A phenylalanine on a helix, flanked by small alanine and threonine side chains, marked the site on the target, a stress-response A/B barrel domain-containing protein from Aspergillus. The binder was a nanobody, numbered here sequentially along its chain. Every structure and outcome below was computed, with no affinity measurement behind it.

Target sequence: MPVYHIALFKLKSDADPKSVRQWQDLAHAMVGKVPGLLELQAGPPVELTAPMAKGYDMGVVVLVDYVETLATFFTHPSHDEVHELYMQVCEQGSTIGYDIEF

Starting binder: QVQLQESGGGLVQPGGSLRLSCAASGSIDDSYLVGWYRQVPGKERELVATIFRNGGTSFADSARGRFTISRGNAKNTVYLQMNNLKPEDTAVYYCWSLNLLGDPKPTWGQGTQVTVSS

Modelled complex:
């Protein structure tokens, strides 16, 4: 059964916009490198519903073929690079993860 | 964040067996994913085995049927039993853990060398 791995992030007030873009680009580039990673989308709240985001600034939705693939995803070398930029641009401790199997 | 220490590596002939141990500085309970990676110098690391919260396991195709992963009686130890070892299993083996309640970055041990040589 496939899984959506959903993560919501708050950006640091002084986050460099170029680093945020690089973070998104490196996250997208994981598709094709991680076995079983089917799709990844990352972006800020849509303007129309932005107040519903409750102060969260970035959403990441990851589609994997099986729940076990999440271990592969988190431990893959390409995730290390994404995580380094996450540490630069995101507030620590407020990140929400919510995974849905379907 | 728990600290991890691997042991049990060594030199073994093809067809032999080794049991790797991973000792954690604290309990690696239901909130952790735990597993083993291996790395050959100059190559990217390869996920070998994972043990999940519910006791379920997952293996790389290259390890399936030859390796098993288990938890010790105390909730601070994980083992990798490697049977029917082949020269291509030669690598540094790292234990890793991921605290699902914390930072989604794995913690790694220092690694233990496994050498399978005829």
């Amino acid at each position: 059964m496939p899984v959506y791995h959903i993560a919501l992030f708050k950006l640091k007030s002084d986050a460099d916009p170029k680093s945020v873009r690089q973070w998104q680009d490196l996250a997208h580039a994981m598709v094709g490198k991680v076995p079983g990673l089917l799709e990844l989308q990352a972006g800020p709240p849509v303007e129309l519903t932005a107040p519903m985001a409750k102060g969260y600034d970035m959403g990441v939705v990851v589609l994997v073929d099986y729940v076990e693939t999440l271990a592969t995803f988190f431990t893959h070398p390409s995730h290390d690079e994404v995580h380094e930029l996450y540490m630069q641009v995101c507030e620590q401790g407020s990140t929400i993860g919510y995974d849905i199997e379907f | 964040q728990v600290q991890l220490q691997e042991s049990g590596g060594g030199l073994v002939q093809p067809g032999g067996s080794l049991r790797l141990s991973c000792a954690a500085s604290g309990s690696i309970d239901d909130s952790y994913l735990v597993g083993w990676y291996r790395q050959v110098p100059g190559k990217e690391r390869e996920l070998v085995a994972t043990i999940f919260r519910n006791g379920g396991t997952s293996f790389a195709d290259s390890a399936r049927g030859r390796f098993t992963i288990s938890r010790g009686n105390a909730k601070n130890t994980v083992y990798l039993q490697m049977n029917n070892l082949k020269p291509e299993d030669t690598a540094v083996y790292y234990c890793w853990s991921l605290n699902l309640l914390g930072d989604p970055k794995p913690t790694w041990g220092q690694g233990t060398q496994v050498t399978v040589s005829s």

In the first parent, the binder's CDR3 residues L98, P104 and P106 lay against that phenylalanine, target F74. Binder Y37, R45, W96, P106 and W108 gathered around target T75, while CDR2 reached target E68.

F52R/S58Y, within the binder's CDR2, was predicted to disfavor binding. Both original residues had rested on target E68. Arginine might have paired with that acid, but the mutant had no reliable placement, so its contacts were unknown.

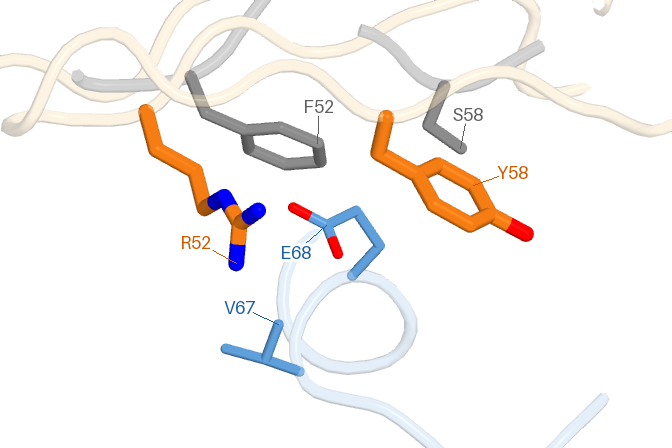
Binder F52R/S58Y near target V67 and E68, with old side chains gray, new ones orange and target residues blue. Here and below, any dashes link polar atoms that lie close in one sampled model; some don't hold up in repeat predictions, and the text doesn't count them.

L98R/P106N drew a computed call of worse. Binder L98 and P106 had both touched target F74, and the proline also met T75. The new pose was uncertain, but polar replacements plausibly suited the aromatic ring poorly.

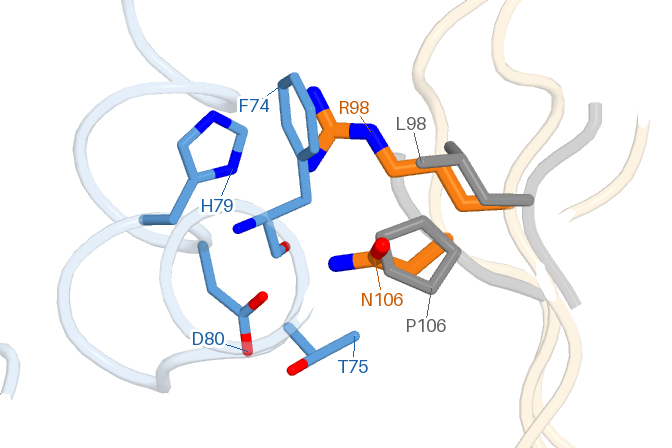
L98R/P106N laid onto the earlier pose, by target F74, T75, H79 and D80.

Predicted binding after F52E/P106H was weaker than the parent's. No clear pose emerged. The changes put an acid where the binder had touched target E68 and removed the proline beside F74 and T75; either could have been costly.

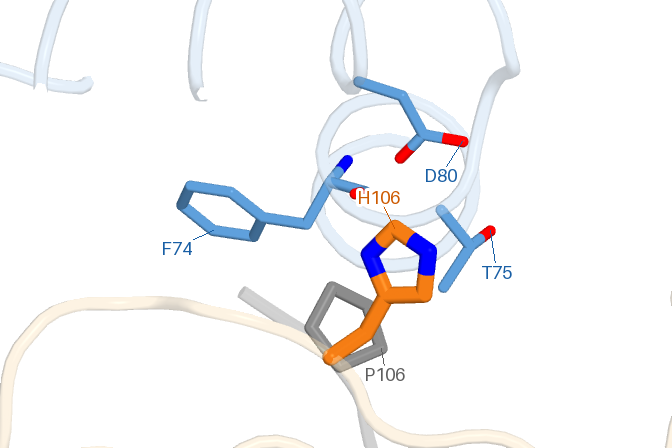
P106H with target F74, T75 and D80.

With S58D/P106D, the modelled complex became less stable, and its geometry was unresolved. Aspartate at binder 58 may have repelled target E68, while at 106 it offered charge where target F74 had met a nonpolar ring.

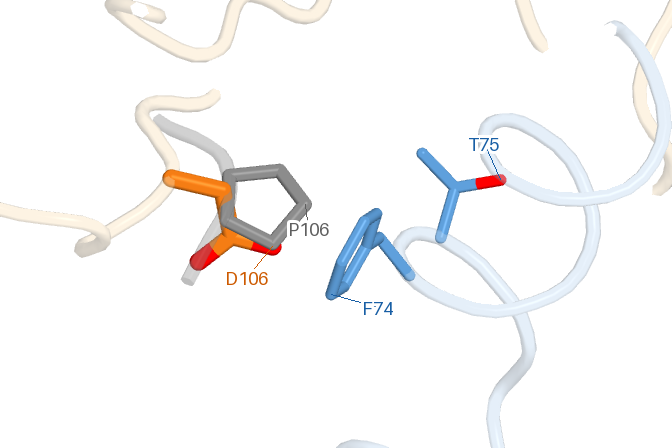
P106D laid onto the earlier pose, beside target F74 and T75.

As a result of N54T, predicted affinity held. Neither side chain at this CDR2 position kept a steady contact with the target, and the change was not retained.

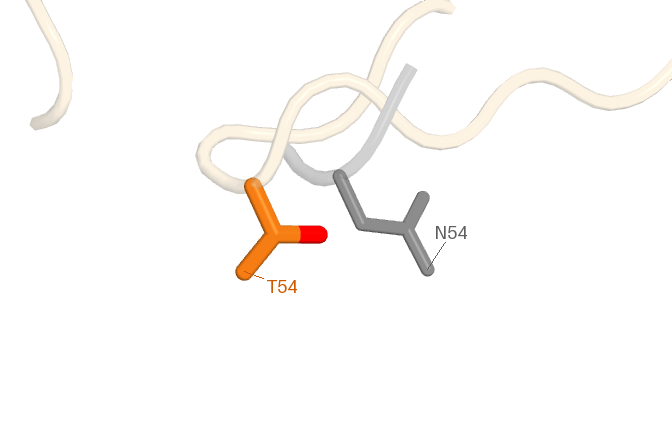
N54T, with no target residue close enough to draw.

D103N/P106N in CDR3 was predicted to work against binding. Binder D103 had hydrogen-bonded to target H83, and P106 had covered F74 and T75. The mutant could not be placed reliably. Every loss of that proline so far had scored poorly, though always with a second change.

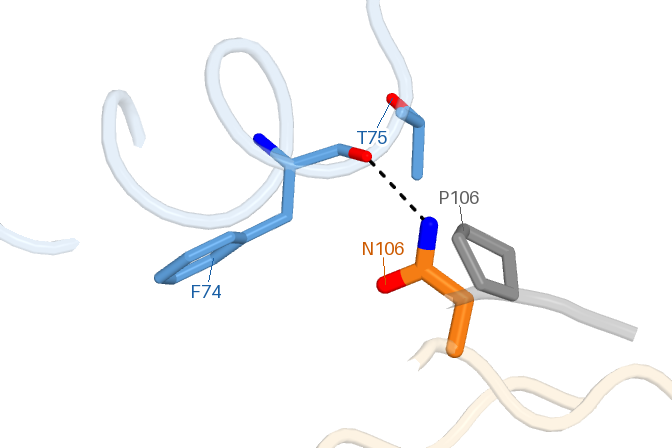
P106N next to target F74 and T75.

For F52L/L98P, the predicted call was worse. Binder F52 had lain against target E68 and L98 against F74. The pose became doubtful, perhaps because proline shortened the side chain and constrained the CDR3 backbone.

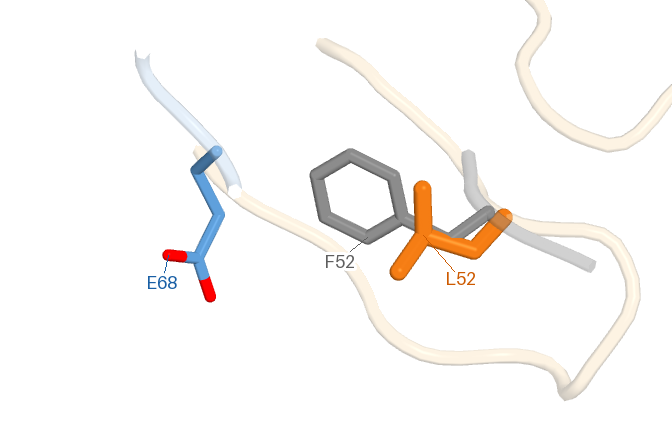
F52L laid onto the earlier pose, near target E68.

Computed binding after G55R/P104I was better than the parent's. Binder I104 kept the proline's contact with target F74, possibly fitting the ring better with its branched hydrocarbon, although P106 lost its own contact there. R55 made no lasting contact, and binder T57 and F59 replaced F52 and S58 against target E68. Neither change could be credited alone, and the mutant became the parent.

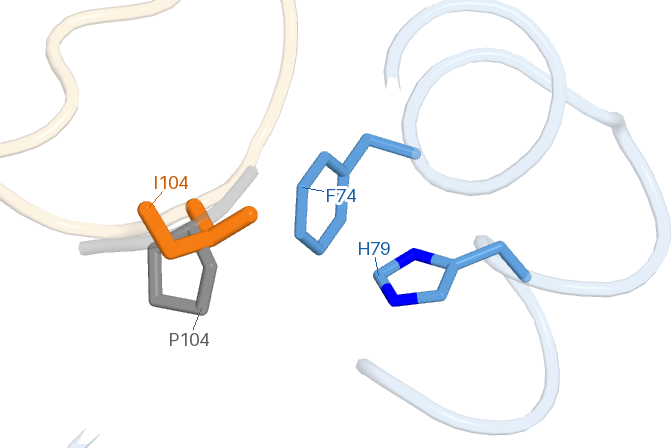
P104I beside target F74 and H79.

Once the binder acquired L33F/T57I, the complex was predicted to be less stable. Binder L33 had touched target A71, and T57 had hydrogen-bonded to E68, which an isoleucine side chain cannot do. No dependable pose showed which change mattered.

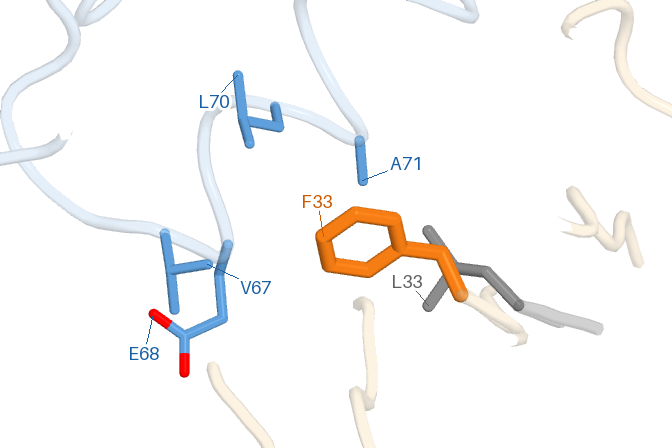
L33F among target V67, E68, L70 and A71.

L98P/K105G made predicted affinity fall sharply. Binder L98 had met target F74, and K105 had leaned on H83. The arrangement was unresolved; a rigid proline together with a flexible glycine may have upset the shape of CDR3.

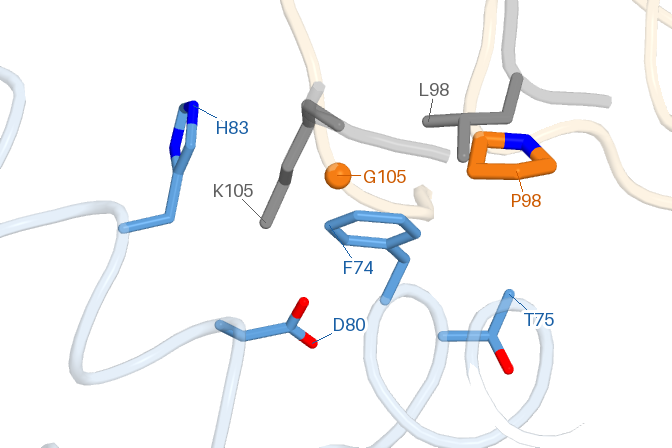
L98P/K105G laid onto the earlier pose, with target F74, T75, D80 and H83.

L33F alone, in CDR1, disfavored binding in the prediction. The leucine had sat against target A71, and the larger ring may not have fitted this parent's orientation, though the mutant's own pose was uncertain.

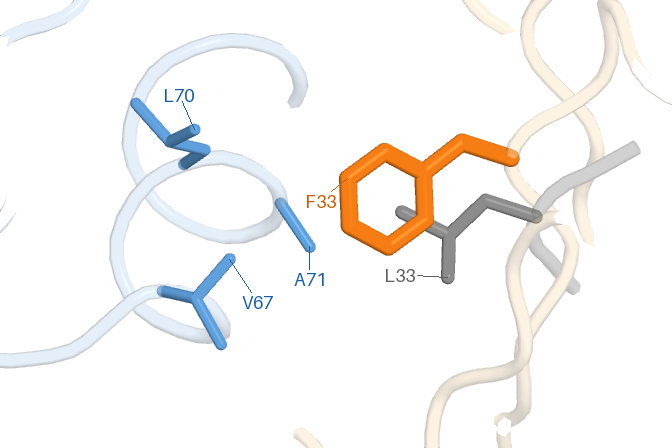
L33F near target V67, L70 and A71.

The computed call on I104E/P106K was far worse. Charged side chains replaced the binder's nonpolar contacts with target F74 and T75, and no trustworthy pose remained. Burying charge against this patch was a likely penalty.

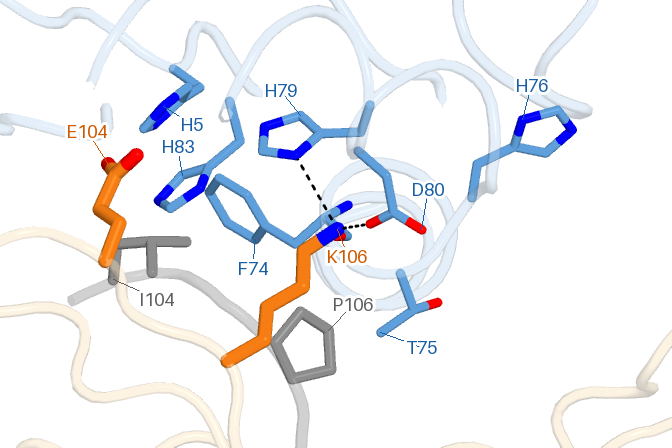
I104E/P106K with target H5, F74, T75, H76, H79, D80 and H83.

Binding after L33F/K105V was predicted to exceed the parent's. The pose shifted, and binder F33 lay across target E68 as well as A71, while V105 only grazed H83. In the framework, Y37 gained a hydrogen bond to the backbone of target T75, E44 met P77, and R45 formed a salt bridge with D80. Binder T57 and F59 left E68. Since L33F alone had hurt this same parent, K105V made the difference, perhaps by letting the binder settle where the ring fitted. Both changes were carried forward.

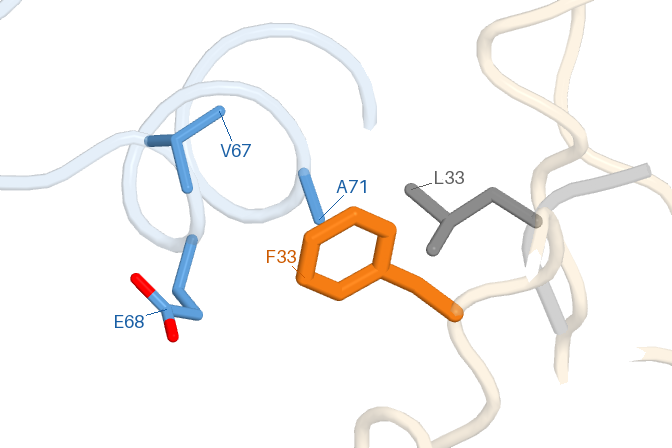
L33F against target V67, E68 and A71.

With I104R/P106F, the modelled complex was much less stable. Binder R104 still touched target F74 and added a hydrogen bond to H5 and a salt bridge with D99. F106 stayed on target T75, but binder W108 lost its contact there. The new polar bonds apparently did not repay the cost of added bulk or partly buried charge.

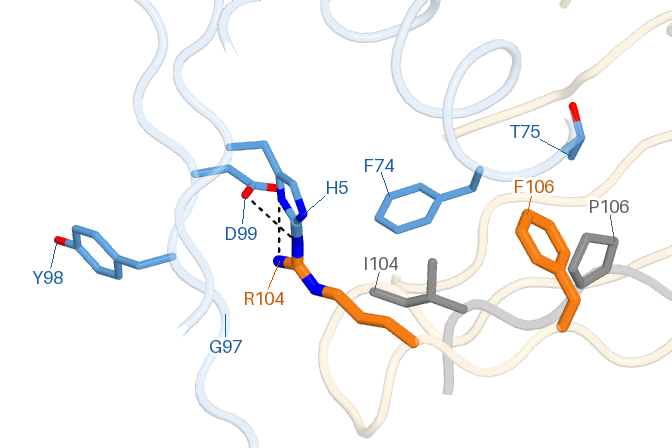
I104R/P106F with target H5, F74, T75, G97, Y98 and D99.

As a result of F52H/S58I, predicted affinity increased. Binder F52 had been touching target E68 in this parent. H52 gave that contact up, while I58 made one that the serine had lacked, presumably along the glutamate's hydrocarbon stem. Binder R55 now reached target V67 and E68, and L47 left T72. The pair entered the parent, their separate contributions unknown.

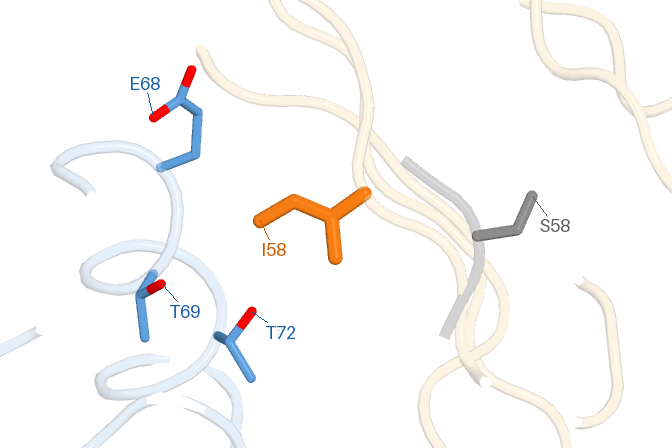
S58I near target E68, T69 and T72, with the old binder laid onto the new pose.

V34M/T57I had a neutral influence on predicted binding. Binder 34 held no steady target contact either way. I57 gained target E68 and L47 regained T72, but R55 and I58 came off E68, and R55 also off V67. The contacts seemed merely to have been traded, and the parent stood.

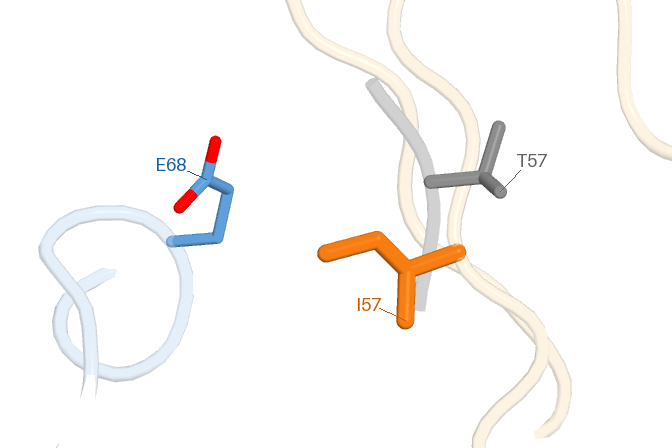
T57I beside target E68.

N54D/L100V received a predicted call of worse. Binder L100 had reached target F74, and the shorter valine did not. D54 made no steady contact, yet R55 lost target V67 and I58 lost E68, while L47 regained T72. Thinner cover on F74 or extra negative charge in CDR2 could have been responsible.

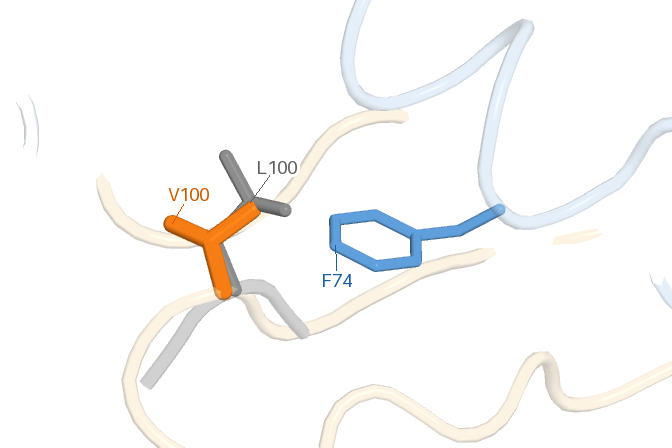
L100V near target F74.

Modelled binding after I58A/I104V was on par with the parent's. Binder A58 no longer reached target E68, whereas V104 still met F74. This suggested that the contact at 58 was dispensable and that a smaller aliphatic residue sufficed at 104. Neither change was kept.

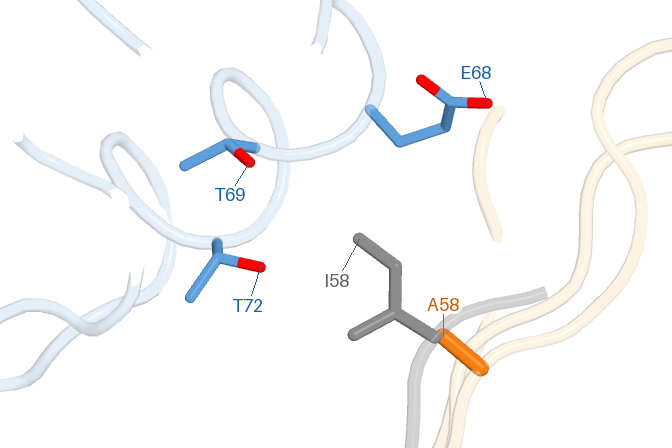
I58A with target E68, T69 and T72.

When the binder acquired V34M alone, the complex was predicted to be more stable. Neither valine nor methionine steadily touched the target, but the backbone of binder G56 gained a hydrogen bond to target E68. The effect was presumably indirect, through packing beneath the loops, and T57I appeared to have masked it earlier. The change was kept.

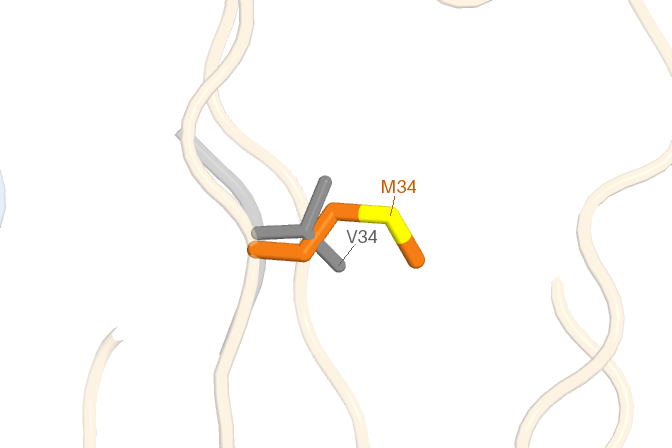
V34M, with no target residue near enough to draw.

That mutant was the best design overall, predicted to bind far better than the start and with a confidently modelled interface. It carried L33F/V34M/F52H/G55R/S58I/P104I/K105V.

Final binder: QVQLQESGGGLVQPGGSLRLSCAASGSIDDSYFMGWYRQVPGKERELVATIHRNRGTIFADSARGRFTISRGNAKNTVYLQMNNLKPEDTAVYYCWSLNLLGDIVPTWGQGTQVTVSS

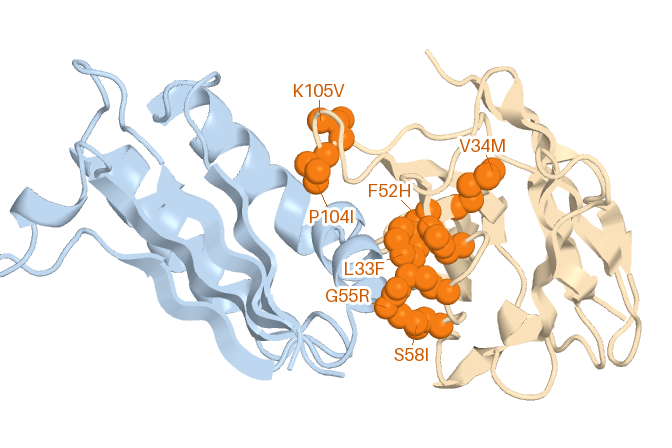
The final complex, with the target pale blue, the binder pale orange and side chains that differ from the start as orange spheres.

The predictions favored nonpolar cover for target F74, supplied by leucines at binder 98 and 100 and isoleucine at 104, where valine also seemed tolerable. Target A71 and T75 took binder W96, with P106 and the hydrogen-bonding Y37 also on T75. F33 covered target A71 and E68, but was favored only in company with K105V. Around this center, the models paired arginines with the target's acids: binder R45 with D80, and R55 with E68 and E101. Methionine at 34 helped from outside the interface.

The predictions argued against charged residues at binder 98 or 104, proline at 98, acids in CDR2 and any tested replacement of P106, although all of these came in paired changes. Overall, they favored a close nonpolar fit over target A71, F74 and T75, with positive charge kept for the acidic rim.